Biochemist: A tryptophan on one of the target's helices sits among the hydrophobic side chains of this site. What are we fitting against it?

Structural biologist: A 94-residue minibinder. The target is a STAS/SEC14 domain-containing protein from unclassified Candidatus Omnitrophota. All structures here are computed, so every effect on binding is a prediction rather than a measurement.

Biochemist: The target sequence is: MTFKIIYSDLIEAFEVKTEGNIDAGDFIAMARALLQDPCFLPNSNVLFDHTSLDFNEMSLDDLQKISTFHNNNEENIGGGKSAIVVKRGLLGEWHRLWSKGKKIKTRNKVKVFENYDDAVKWILG

The starting binder is: SDIEDKLNFLLAAAERAMEILEEKGIDDEEIKRKLEELEKEIKELLKKGDKVTEEEVDRVLFKLLKAMSEAKKKYKNEEFKGVRLSIFMFFIFN

How do they meet?

Structural biologist: The binder's fourth helix lies against that tryptophan, Trp94, and the target's Phe55, Met58 and Leu63. Its first helix covers target Leu97, and its third reaches target Leu60 and Gln64. Each variant is compared with the baseline, the best design so far.

Biochemist: Binder Leu85, in the fourth helix, rests on target Phe55 and Leu90. Is predicted binding gained or reduced with L85S?

Structural biologist: Gained, and this becomes the baseline. Serine only grazes those residues, but binder Phe88, Ile92 and Phe93 now reach target Phe55, His70 and His50, respectively. Binder Ser86 loses its hold on target Trp94. Removing bulk may let the helix settle differently.

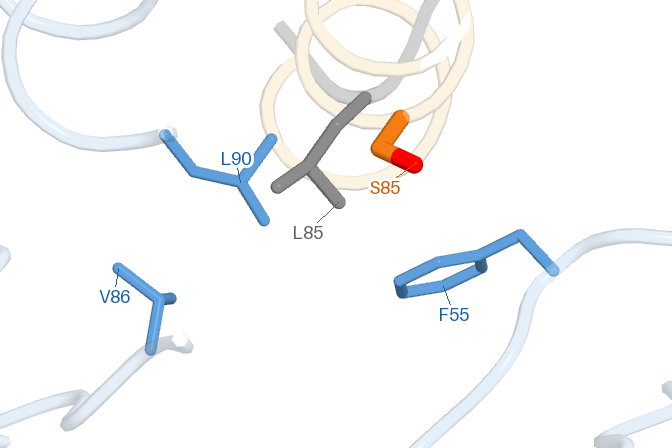
L85S beside target Phe55 and Leu90, with the old side chain gray, the new one orange and target residues blue. In every panel, a dashed line is a polar contact in that particular model; the text goes by what most predictions agree on, which may be fewer bonds.

Biochemist: Farther along that helix, Phe93 contacts target His50 and Ile84. Which way would F93Y shift affinity?

Structural biologist: Sharply upward, by prediction, so we keep it. Tyrosine retains those contacts, adds target Phe27 and Phe48, and hydrogen-bonds to His50. The ring suits a mostly hydrophobic pocket, and the hydroxyl probably anchors it at the polar histidine.

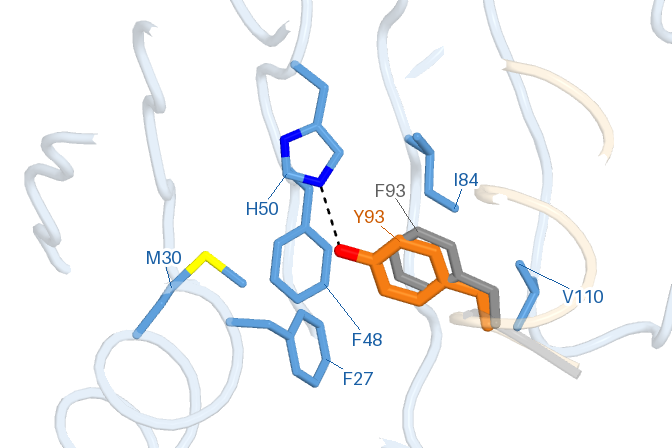
F93Y among target Phe27, Phe48, His50 and Ile84.

Biochemist: Binder Phe88 touches target Phe55, Met58, Ser59 and Leu63, while binder Met89 touches Phe55, Ile84, Val86 and Trp94. Is F88V/M89L an improvement or a regression?

Structural biologist: A predicted improvement, and both carry forward. Val88 keeps target Phe55 and Met58, while Leu89 sits against Phe55, Trp94 and Val112. Binder Phe9 also reaches that tryptophan. Compact, branched side chains may fit more easily here, though neither replacement can be credited alone.

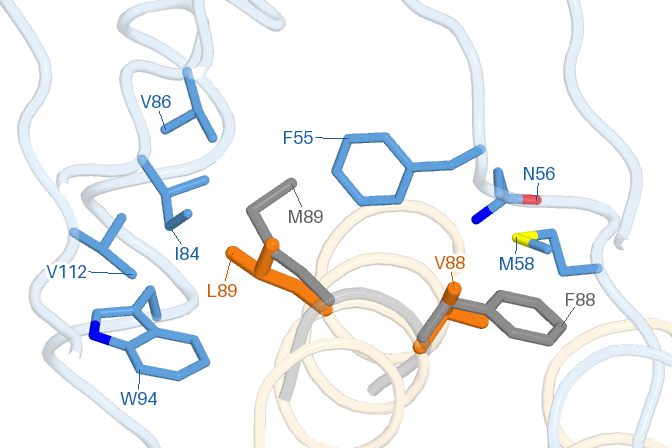
F88V/M89L near target Phe55, Met58, Trp94 and Val112.

Biochemist: Lys72, in the binder's third helix, hydrogen-bonds to target Asn56 and forms a salt bridge with Glu57. Is binding gained or reduced with K72R?

Structural biologist: Neither; it's essentially unchanged in the model, and the baseline stands. Arginine keeps the salt bridge but drops the hydrogen bond. Either positive side chain seems adequate beside this target loop.

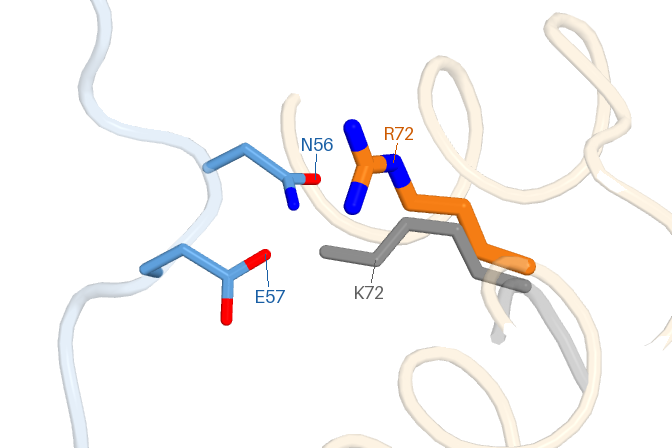
K72R beside target Asn56 and Glu57.

Biochemist: Glu54, in the same helix, has no lasting contact with the target. Predict the direction for E54K.

Structural biologist: Neither direction; affinity likely stays put, so glutamate remains. Lysine merely brushes target Gln64 and Ser67, probably too peripheral for the charge reversal to matter.

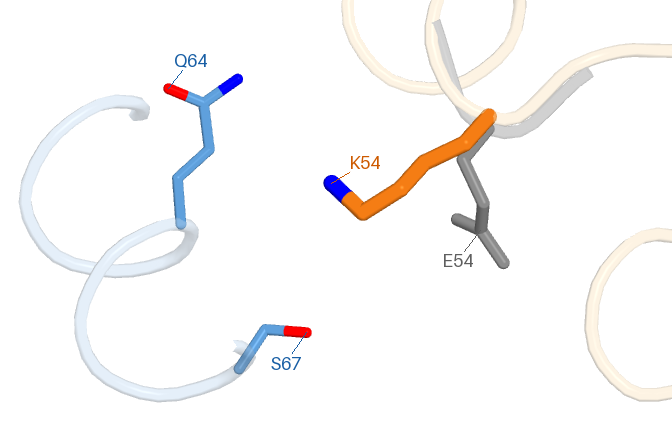
E54K near target Gln64 and Ser67.

Biochemist: In the binder's first helix, Asp5 and Glu19 form salt bridges with target Arg107 and Lys100, respectively. Is D5H/E19F an improvement or a regression?

Structural biologist: Neither; it's predicted to perform on par and isn't kept. His5 leans on target Ile104, and Phe19 finds no stable partner. Both salt bridges go, suggesting that they contribute little or that new packing compensates.

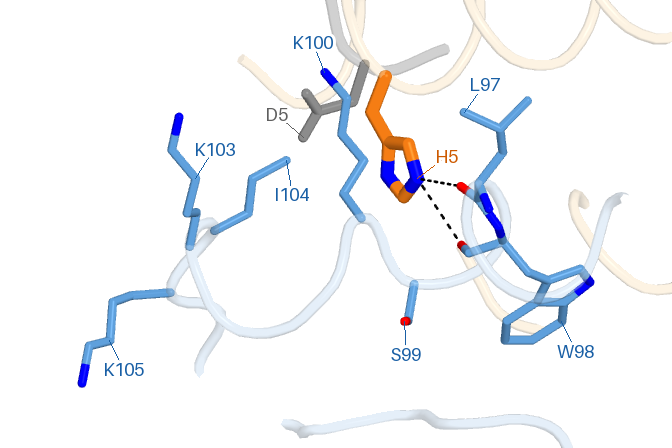
D5H near target Lys100, Lys103 and Ile104.

Biochemist: Binder Arg84, in the fourth helix, lies along target Asn56 and Glu57 and hydrogen-bonds to the backbone of Asn56 and Met58. Does R84N gain or reduce binding?

Structural biologist: It reduces predicted binding, so arginine stays. Asparagine hydrogen-bonds to target Asn56, but the backbone bonds and the packing disappear. It is probably too short to span the loop as arginine does.

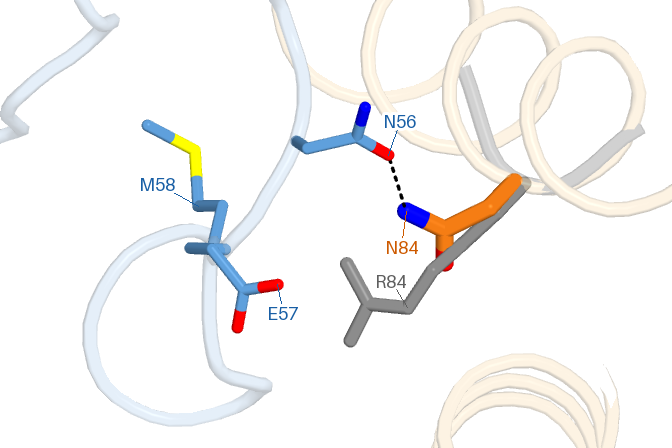
R84N beside target Asn56, Glu57 and Met58.

Biochemist: Binder Asp58, in the third helix, touches target Leu60 and hydrogen-bonds to Gln64. With Arg84 replaced too, where does D58K/R84F send affinity?

Structural biologist: Steeply downward in the prediction, and we discard it. Lys58 bonds to target Ser67 instead, while Phe84 only rests on Asn56. A phenyl ring cannot donate hydrogen bonds to the loop's backbone, which fits the previous variant, but the charge reversal may share the blame.

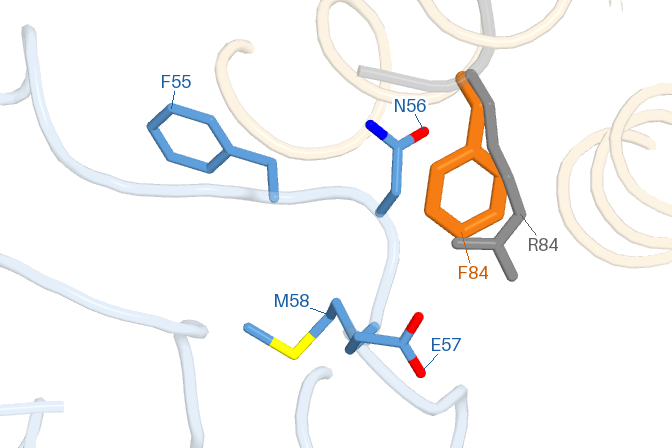
R84F beside target Asn56, Glu57 and Met58.

Biochemist: Next is L61F/S69A/S85N/S86V. Binder Leu61 touches target Leu60, and binder Ser69 has no regular partner. In this baseline, binder Ser85 bonds to target Asn56 and touches Leu90, while binder Ser86 again contacts target Trp94, bonding to its backbone. Improvement or regression?

Structural biologist: A large predicted regression, so none is kept. Phe61 and Ala69 make no lasting contact, and Asn85 only skims the target. Val86 meets target Leu90, Glu93, Trp94 and Leu97 but has no hydroxyl to offer. Losing the serines' hydrogen bonds may matter, though the causes can't be separated.

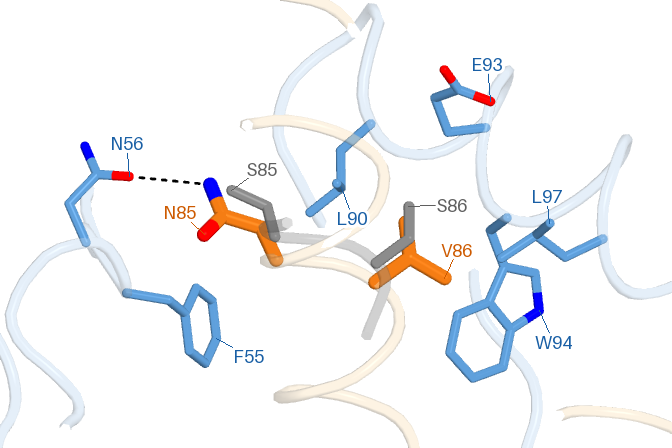
S85N/S86V near target Asn56, Leu90, Trp94 and Leu97.

Biochemist: Binder Asp58 contacts target Leu60 and Gln64, and binder Val88 contacts Phe55 and Met58. Is binding gained or reduced with D58R/V88F?

Structural biologist: Reduced, the model says, and the baseline holds. Arg58 hardly reaches the aspartate's partners, while Phe88 adds target Ser59 and Leu63. The lost hydrogen bond to Gln64 or the bulkier ring could be responsible; broader contact doesn't guarantee a better fit.

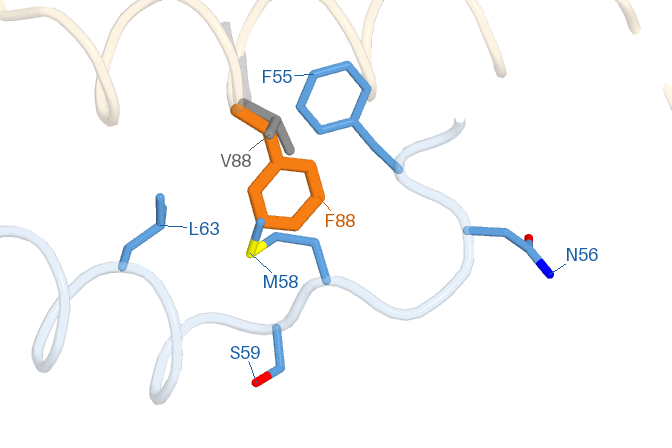
V88F among target Phe55, Met58, Ser59 and Leu63.

Biochemist: Binder Tyr93 fills its pocket and bonds to target His50. Replacing it along with Val88, which way does V88F/Y93L move affinity?

Structural biologist: Affinity likely drops a long way, so we leave it. Phe88 spreads out as before. Leu93 touches target Ile84 and Val110 but loses Phe27, Phe48 and His50, so a poorly filled pocket probably contributes.

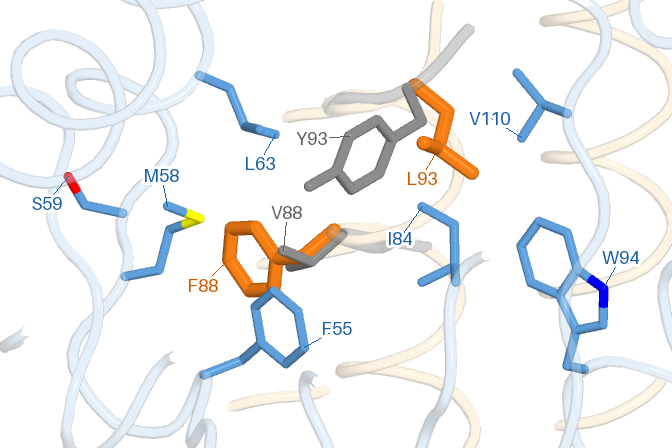
V88F/Y93L near target Phe55, Leu63, Ile84 and Val110.

Biochemist: Binder Leu65 just brushes the target around Leu60. Binder Ile92 sits on target Phe27 and Met58, its backbone bonded to His70. Is L65Q/I92A an improvement or a regression?

Structural biologist: A large regression by prediction, and it's dropped. Gln65 contacts target Leu60 and Asp61 and bonds to Leu60's backbone, but Ala92 keeps only Phe27. Alanine plausibly leaves a hydrophobic gap, although the glutamine could also carry a cost.

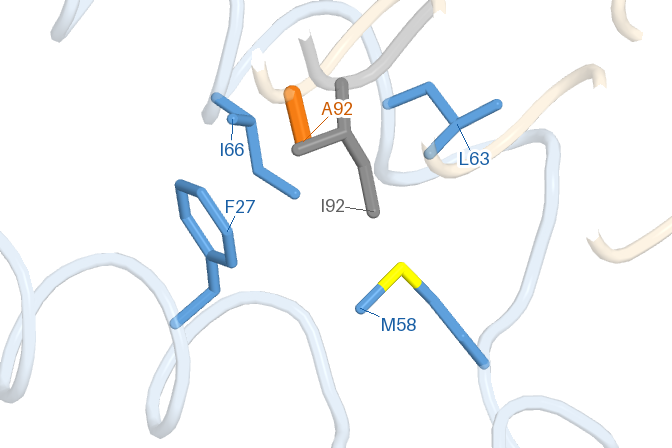
I92A among target Phe27, Met58, Leu63 and Ile66.

Biochemist: The binder's last residue, Asn94, grazes target Arg107, just beyond Tyr93 in its pocket. Is binding gained or reduced with Y93I/N94E?

Structural biologist: Predicted binding is reduced, so neither stays. Glu94 makes a backbone hydrogen bond to target Lys105. Ile93 contacts target Ile84, Trp94 and Val110 but, like leucine, misses His50 and the pocket's phenylalanines, which may explain the decline.

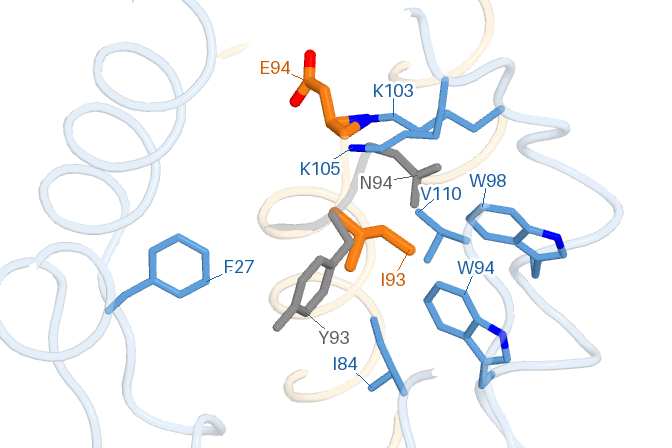
Y93I/N94E near target Ile84, Trp94, Lys105 and Val110.

Biochemist: Binder Lys81, in the fourth helix, pairs with target Asp54 and touches Asn56, bonding to it through the backbone. Predict the direction for K81V/Y93L, which also replaces the pocket tyrosine.

Structural biologist: Downward; affinity likely drops, and the baseline remains. Val81 keeps only the packing against target Asn56. Leu93 meets target Ile84, Trp94 and Val110, again without His50. Both replacements remove polar interactions, so either could be costly.

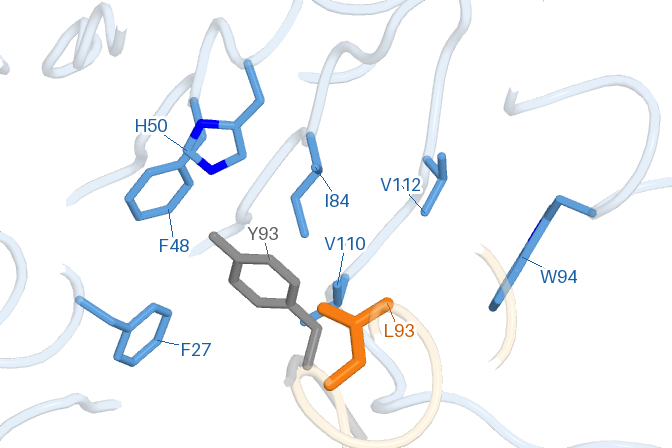
Y93L among target His50, Ile84, Trp94 and Val110.

Biochemist: Y93F removes only the hydroxyl that bonds to target His50. Improvement or regression?

Structural biologist: A predicted regression, so tyrosine stays. Phenylalanine touches target Ile84 and Val110 but loses Phe27, Phe48 and His50. This isolates the hydroxyl, which apparently positions the whole ring as well as making its own bond.

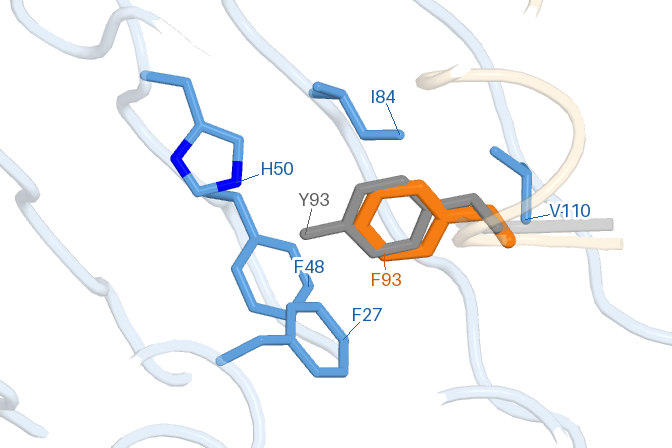
Y93F among target Phe27, Phe48, His50, Ile84 and Val110.

Biochemist: Now L64A/K72R/N77S/N94I. Binder Leu64 and Asn77 have no consistent target contacts, Lys72 engages target Asn56 and Glu57, and binder Asn94 grazes target Arg107. Is binding gained or reduced?

Structural biologist: Gained, by prediction, and all four enter the baseline. Ala64 and Ser77 stay clear of the target, and Arg72 keeps its salt bridge. Ile94 nestles against target Trp94, Trp98 and Val110, while binder Ile92 adds Leu63 and Ile66. Since K72R alone was neutral, covering the tryptophans is a plausible explanation, though no variant isolates it.

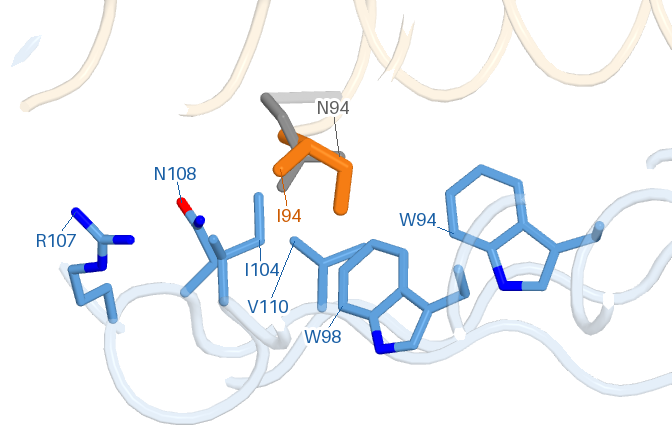
N94I near target Trp94, Trp98 and Val110.

Biochemist: Binder Ser85 now touches target Phe55 and Leu90 and bonds to Asn56. Which way does S85T shift affinity?

Structural biologist: Neither way; affinity is likely about unchanged, and serine stays. Threonine keeps only the contact with target Phe55. The contacts don't explain why those losses cost so little.

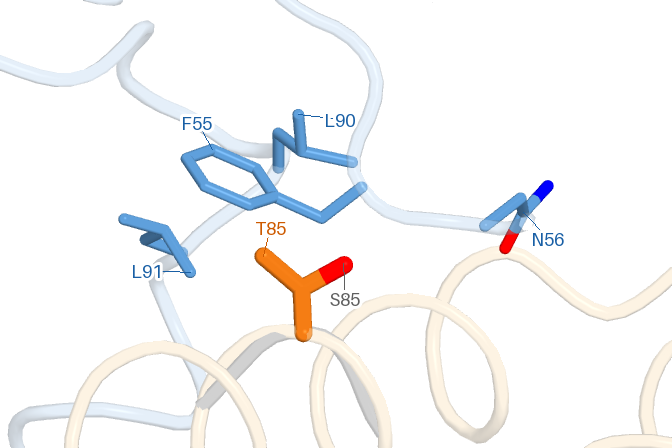
S85T beside target Phe55, Asn56 and Leu90.

Biochemist: Which design is best overall?

Structural biologist: The one carrying L64A/K72R/N77S/L85S/F88V/M89L/F93Y/N94I. It is predicted to bind far better than the starting design, and its interface is modeled with confidence.

Its sequence is: SDIEDKLNFLLAAAERAMEILEEKGIDDEEIKRKLEELEKEIKELLKKGDKVTEEEVDRVLFKALKAMSEARKKYKSEEFKGVRSSIVLFFIYI

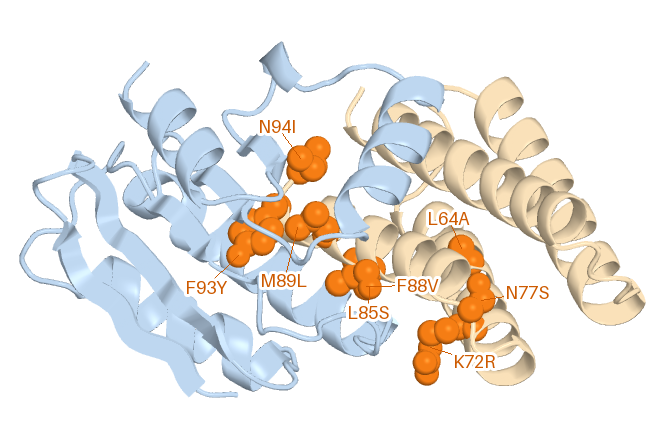
The final complex, with the target pale blue, the binder pale orange and side chains that differ from the start as orange spheres.

Biochemist: So what does this target want from a binder?

Structural biologist: The predictions favor an interface carried by the fourth helix. The clearest preferences are tyrosine at binder position 93, bonded to target His50, and arginine at 84, reaching the backbone of the target's Asn56 loop. Position 85 does well with a small hydroxyl-bearing residue.

With less certainty, since they changed in groups, the models favor branched hydrophobic residues at binder positions 88, 89, 92 and 94, covering target Phe55, Met58, Phe27 and the tryptophans. They also support keeping binder Ser86 and Asp58 for their hydrogen bonds. Binder position 72 accepts lysine or arginine, and 5, 19 and 54 tolerate the replacements tried.

The predictions argue against losing the tyrosine's hydroxyl or ring, shortening binder Arg84, or putting leucine at 85. More tentatively, they disfavor alanine at 92, a bulky ring at 88 and a positive charge at binder position 58.